Side-chain replacements in a minibinder against a Haloarcula NUDIX hydrolase

A tyrosine on an accessible β-strand sat in the middle of the site on this target, a NUDIX hydrolase from Haloarcula, offering both an aromatic ring and a hydroxyl to a 66-residue minibinder. All structures and outcomes described here were computed, and no affinity was measured.

Target sequence: MVSDGETREDVQDRLERLEQVYGAVTVNQTTYEVDDERYRRVATGSGREGAEVHVVVRNEADDVLVREGERGWTVPRGQIAGEETPEAAAKRIVRENVGVNCVIEDIDSAIITGYCNSDDPSAETVYQLVIVFAADVDEPPSTETDQVRWDAEPSVAGVESVR

Starting binder: DFLERLKNLFLDDAKLDGNILEVRLPGGVIRFYFPDFENLSEEELDKLADIVISQIRRFEREIEDQ

Modelled complex:
Amino acid sequence: MVSDGETREDVQDRLERLEQVYGAVTVNQTTYEVDDERYRRVATGSGREGAEVHVVVRNEADDVLVREGERGWTVPRGQIAGEETPEAAAKRIVRENVGVNCVIEDIDSAIITGYCNSDDPSAETVYQLVIVFAADVDEPPSTETDQVRWDAEPSVAGVESVR
Amino acid sequence: DFLERLKNLFLDDAKLDGNILEVRLPGGVIRFYFPDFENLSEEELDKLADIVISQIRRFEREIEDQ
């Protein structure tokens, strides 16, 4: 059975564990006001367990590895699964999204995301952590495909450039 | 500069009040909290812009998953 979504304290505990490994982490806060249906999906945690991970993978030329999504090019992203560490999740997500191995260097930032129920203001805010890792590619790439490329003009957080 | 870049990307429905950027979207409202916004370097502002864009796209993907 899936329990309630994470509290602010749960997210803070995740951050403290990250800070034990990486030192001080830049943290941003965001809230989403959403309808009851979306709120309950987050609150029950069905299909979304633990933190979400984004990975900015760079090569020697300082280009960023991106993949084609439905709305343009984006960095690898996904959810932490089971009992894996955030670092293990990041490596798995990069492998699954773009087919390469990487070495995790650091955390660029973390985002505390709160979900508020616009249909029921008395409901508790439910939280999810988004962790943005910085990584270096681990292998010589024959990496590029029609759906995966190195982007020389990326934004700082790896948001896709329009092409 | 920063606000104009964001407004060009996210239309007239974005507004900044102090350290809070509010973006109204069809599926709800996103609020970004940027302490010390006025003291950030240009590099730090670029990082914030990327975070804003990333979170808006994440929010939009959640809507589509309905």

In the starting model, the binder's third strand paired with the backbone of target Gln29, Thr31 and Glu33, while its second helix lay across that tyrosine, Tyr32. Each mutant was made from, and compared with, the best design so far, called the template.

Replacing serine 54 with threonine, in the second helix, left predicted affinity about the same. The serine had no steady partner, and threonine, with its extra methyl, only grazed target His54. The template was kept.

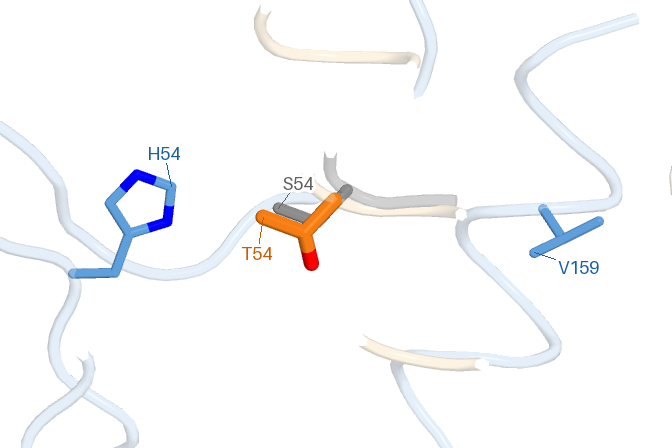
Serine 54 to threonine, with the old side chain gray, the new one orange, and target His54 and Val159 blue. The close-ups each come from a single predicted structure, whose polar contacts are dashed; the description keeps to bonds found in a majority of the models.

Arginine 31 to tyrosine with arginine 58 to asparagine lowered predicted affinity. On the binder's strand, Tyr31 kept the backbone pairing but traded a salt bridge to target Glu33 for a hydrogen bond and packing. On its helix, Arg58 had hydrogen-bonded to target Tyr32, Tyr115 and Gln128 and formed a salt bridge with Glu52, whereas the shorter asparagine bonded only to Arg77. Losing that network was the likelier cause, though neither replacement was tested alone.

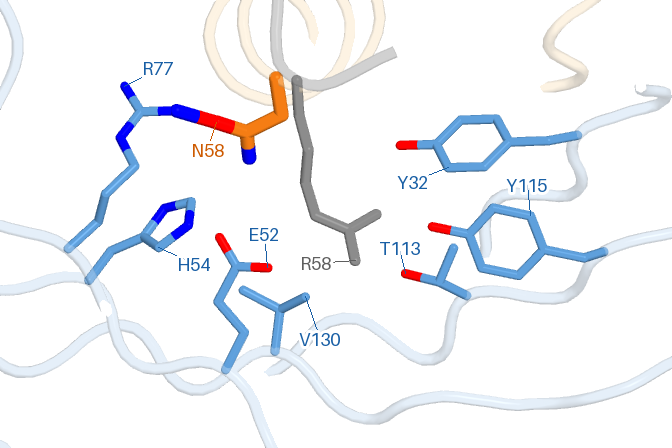
Arginine 58 to asparagine among target Tyr32, Glu52, Arg77 and Tyr115.

Arginine 58 to lysine, paired with glutamine 66 to histidine at the binder's C-terminus, was predicted to be very harmful. The mutant could not be placed reliably on the target, so its contacts were unknown. Lysine retains the charge but lacks arginine's broad hydrogen-bonding head, which may have mattered, as may the removal of a glutamine that had rested against target Arg38.

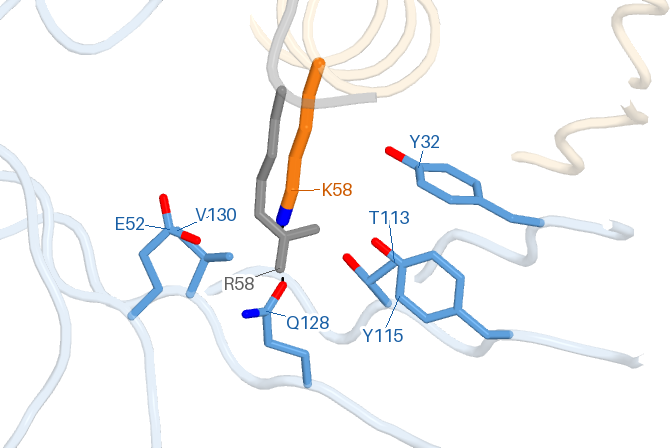
Arginine 58 to lysine, with target Tyr32, Glu52, Tyr115 and Gln128.

Glutamate 43 to lysine was predicted to be harmless. Neither side chain made lasting contact with the target from this early part of the second helix, which probably explained why reversing the charge did so little. The starting design remained the template.

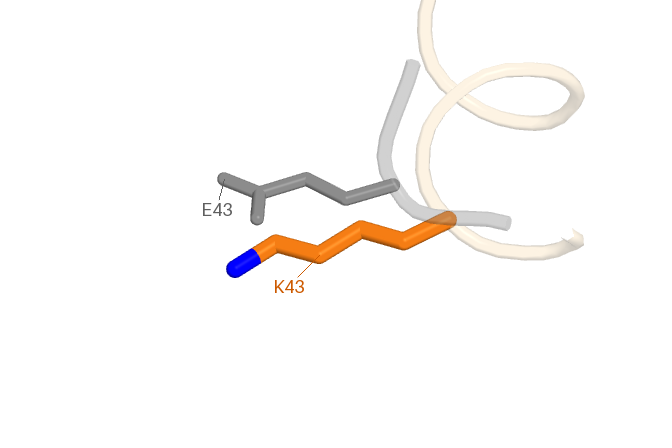
Glutamate 43 to lysine, with no target residue near enough to draw.

With isoleucine 30 to methionine, in the pairing strand, predicted affinity was lower. Methionine still lay against target Tyr32, but binder Gln55 and Arg58 lost their hydrogen bonds to that tyrosine, and binder Phe59 came away from target Val34. The longer, flexible side chain apparently disturbed the fit around the ring.

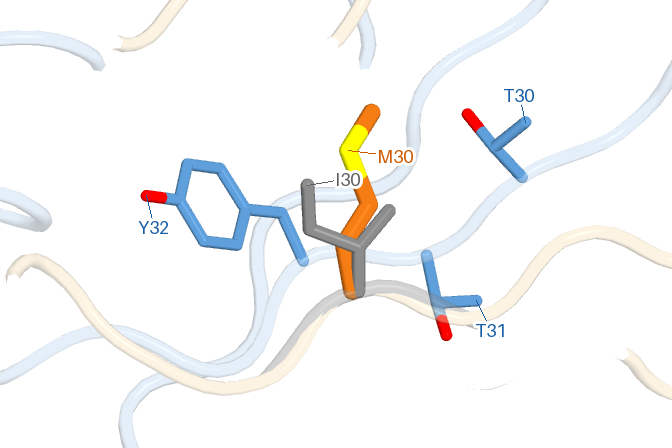
Isoleucine 30 to methionine beside target Thr30, Thr31 and Tyr32.

Isoleucine 63 to phenylalanine, at the end of the second helix, was predicted to be helpful. Isoleucine had leaned only on target Arg38. The phenylalanine also reached Tyr32, Val34, Val42 and Tyr115 and made a backbone hydrogen bond with Arg38, while binder Glu62 gained a salt bridge to target Arg48. The ring seemed to fill a largely hydrophobic pocket that isoleucine could not span. This mutant became the template.

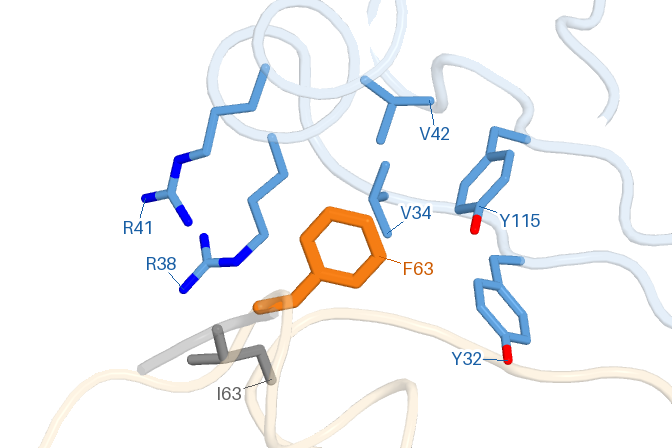
Isoleucine 63 to phenylalanine among target Tyr32, Val34, Arg38, Val42 and Tyr115.

Glycine 27 to aspartate with tyrosine 33 to leucine gave a much lower predicted affinity. The aspartate, in a binder loop, gained a salt bridge to target Arg38. The leucine kept the strand pairing with target Gln29 but no longer covered Thr31, and binder Arg58 and Phe63 lost contacts with target Tyr32. Either a loop deprived of glycine's flexibility or a strand deprived of its ring could have shifted the binder.

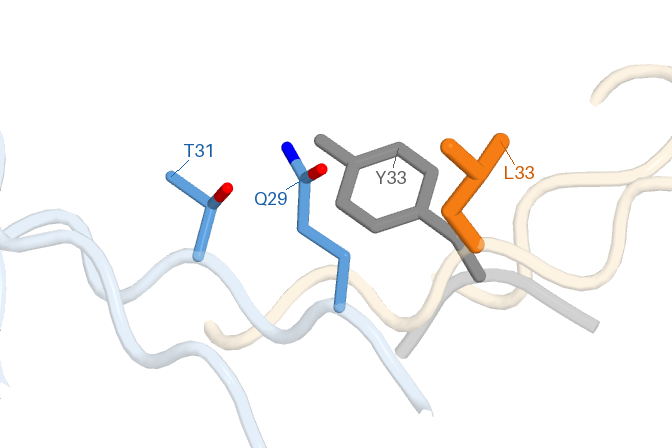
Tyrosine 33 to leucine opposite target Gln29 and Thr31.

Valine 29 to isoleucine with isoleucine 30 to valine raised predicted affinity, and both were carried forward. As before, binder residue 29 paired with the backbone of target Glu33 and residue 30 sat against target Tyr32, so the contacts did not explain the gain. Both positions stayed β-branched, a shape that suits strands.

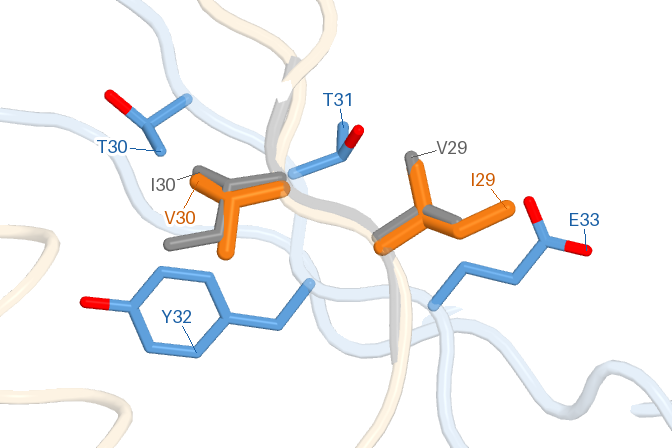
Valine 29 to isoleucine and isoleucine 30 to valine along target Thr30 through Glu33.

A mutant combining glutamine 55 to leucine, phenylalanine 59 to threonine and phenylalanine 63 to tryptophan had far lower predicted affinity. No dependable model of the complex emerged. All the original helix residues had touched target Tyr32, so removing a hydrogen-bonding amide, deleting one ring and enlarging another plausibly broke up that cluster, but the blame could not be divided.

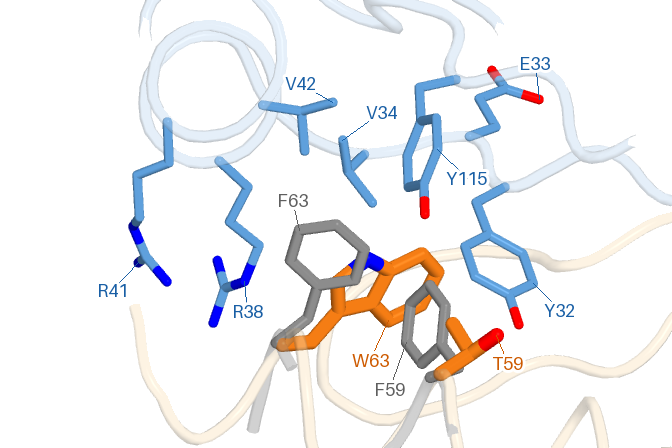
Phenylalanine 63 to tryptophan and phenylalanine 59 to threonine, laid onto the template's pose near target Tyr32, Val34, Arg38 and Tyr115.

Leucine 48 to methionine with glutamine 55 to glutamate made little difference to predicted affinity. Both sat in the second helix, where methionine, like leucine, only brushed target Asn28. The glutamate preserved glutamine's contacts with target Tyr32 and Ile111 and added a hydrogen bond to Thr113, while binder Arg58 lost its salt bridge to target Glu52. Gains and losses may have cancelled, and the template stood.

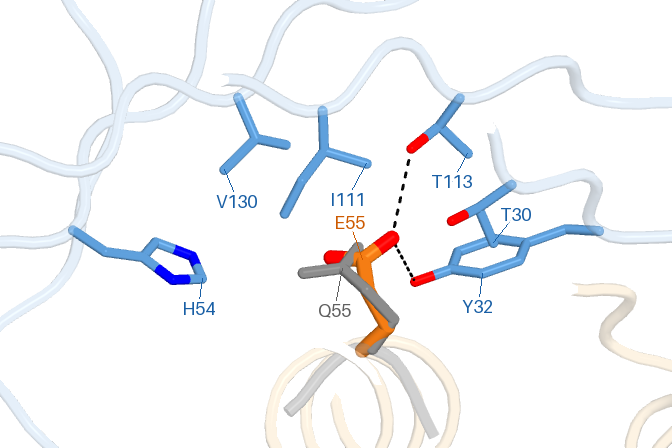
Glutamine 55 to glutamate near target Tyr32, Ile111 and Thr113.

Farther along the helix, arginine 61 to asparagine with glutamate 62 to glutamine was predicted to be neutral. The first removed a positive charge from beside target Arg77, while the second gave up the salt bridge to target Arg48 but kept a hydrogen bond to Tyr115. Less repulsion perhaps balanced less attraction. Neither was retained.

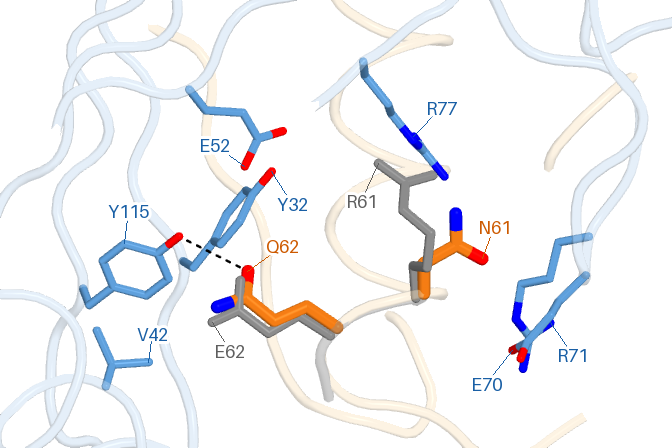
Arginine 61 to asparagine and glutamate 62 to glutamine, with target Arg71, Arg77 and Tyr115.

Glutamine 55 to glutamate on its own left predicted affinity essentially unchanged. Again the hydrogen bond to target Thr113 appeared, and again binder Arg58 parted from target Glu52, suggesting that the new carboxylate competed for the arginine. The template kept its glutamine.

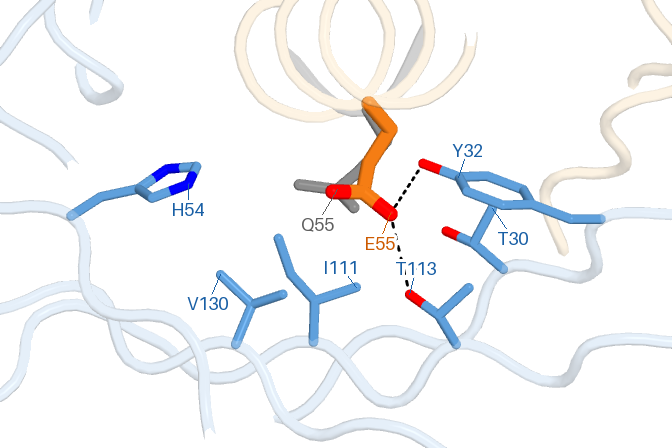
Glutamine 55 to glutamate alone, with target Thr30, Tyr32, Ile111 and Thr113.

Valine 30 to alanine was predicted to be harmful. Alanine still touched target Tyr32, but that tyrosine lost its hydrogen bond from binder Gln55 and its packing with binder Phe63. Taken with the methionine result, this suggested that the strand needed a medium-sized, branched side chain here to keep the tyrosine seated against the helix.

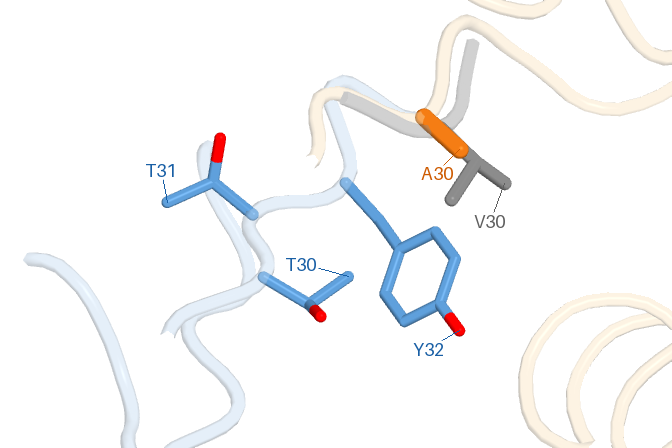
Valine 30 to alanine beside target Thr30, Thr31 and Tyr32.

Together, arginine 31 to threonine, phenylalanine 32 to histidine and aspartate 46 to tryptophan were predicted to be harmless. On the strand, threonine kept the backbone pairing but lost the salt bridge to target Glu33, and histidine exchanged packing against target Thr30 for hydrogen bonds to Asn28 and Thr30. On the helix, tryptophan reached target Val156, where aspartate had lacked a stable partner. The trades apparently evened out, and none was adopted.

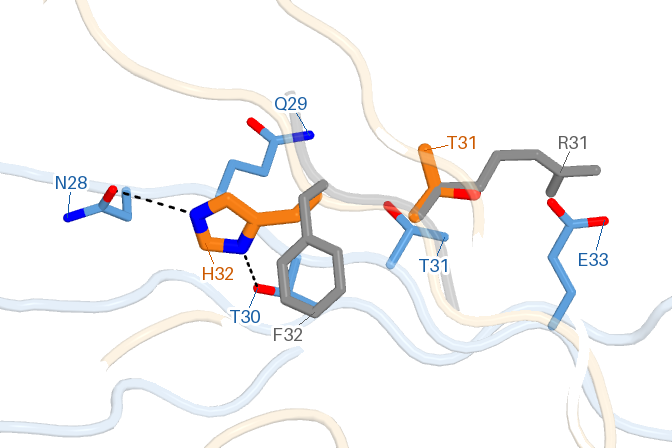
Arginine 31 to threonine and phenylalanine 32 to histidine facing target Asn28, Thr30, Thr31 and Glu33.

For leucine 48 to methionine, arginine 61 to methionine and glutamine 66 to asparagine together, predicted affinity was higher. Binder Met48 now settled against target Asn28, and neighboring binder Lys47 met target Thr26 and Asp108. Binder Met61 removed the positive charge beside target Arg77, this time with binder Glu62 left in place, while the terminal residue still only skimmed target Arg71. Charge relief and closer packing were both plausible contributors, although no replacement was isolated. All three entered the template.

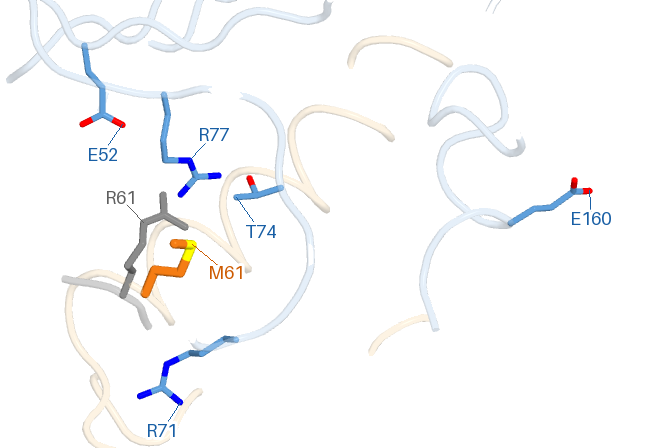
Arginine 61 to methionine near target Arg71, Thr74 and Arg77.

Isoleucine 51 to valine with arginine 58 to asparagine, both in the second helix, sharply lowered predicted affinity. Valine held on to target Asn28 and Ile111 but fell short of Ser109. Asparagine hydrogen-bonded to target Tyr32 and Arg77 but lost Tyr115, Gln128 and Glu52. Every mutant lacking binder Arg58 had thus fared worse, though always with a second replacement present.

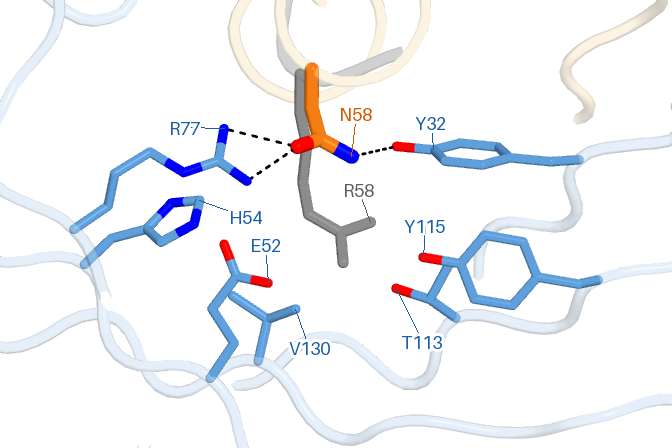
Arginine 58 to asparagine, with target Tyr32, Glu52, Arg77 and Tyr115.

Phenylalanine 34 to tyrosine, in the loop after the pairing strand, was predicted to be strongly harmful. The tyrosine pressed against target Asn28, which phenylalanine had scarcely reached. Binder Tyr33 lost its backbone hydrogen bond to Asn28, and binder Lys47 lost its packing with target Thr26 and its hydrogen bond to the Asp108 backbone. Despite new contacts elsewhere, the added hydroxyl seemed to crowd this end of the interface.

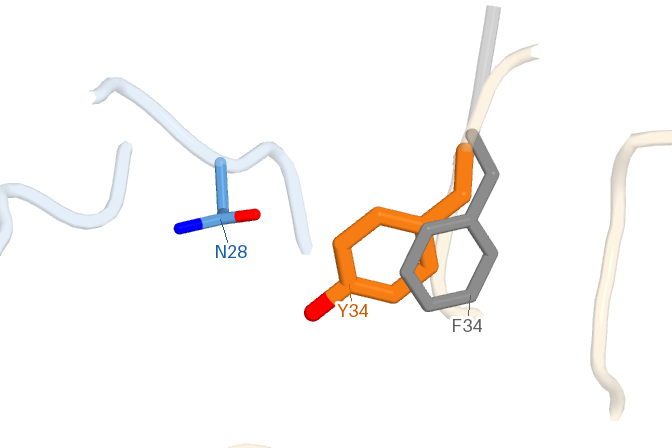
Phenylalanine 34 to tyrosine next to target Asn28.

The best design, with far higher predicted affinity than the start, carried Ile29, Val30, Met48, Met61, Phe63 and Asn66, and its interface was modelled with confidence.

Final binder: DFLERLKNLFLDDAKLDGNILEVRLPGGIVRFYFPDFENLSEEELDKMADIVISQIRRFEMEFEDN

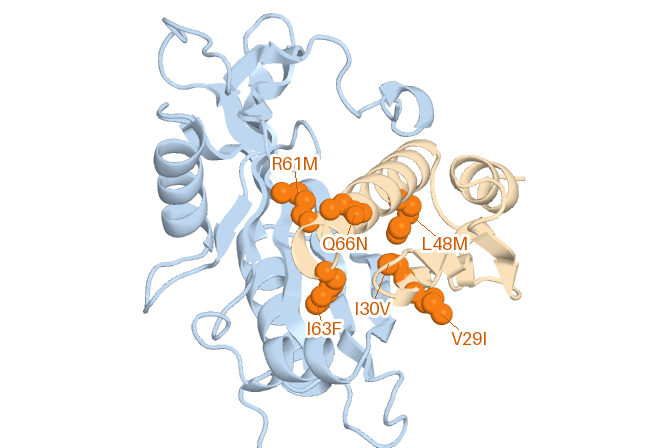
The final complex, with the target pale blue, the binder pale orange, and side chains that differ from the start as orange spheres.

Overall, the predictions favored a binder that paired a strand with target Gln29 through Glu33 and enclosed target Tyr32. On the binder, that meant a β-branched hydrophobic residue at 30, glutamine or glutamate at 55, and phenylalanine at 63, the clearest single gain. Arginine at 58 and phenylalanine at 59 also appeared to carry the interface, although they were changed only in combination. An uncharged residue at 61 alongside glutamate at 62 seemed to suit the target's nearby arginines, while positions 43 and 54 tolerated the replacements tried. The predictions disfavored methionine or alanine at 30, tyrosine at 34, and aspartate at 27 combined with leucine at 33, even when those mutants made new contacts.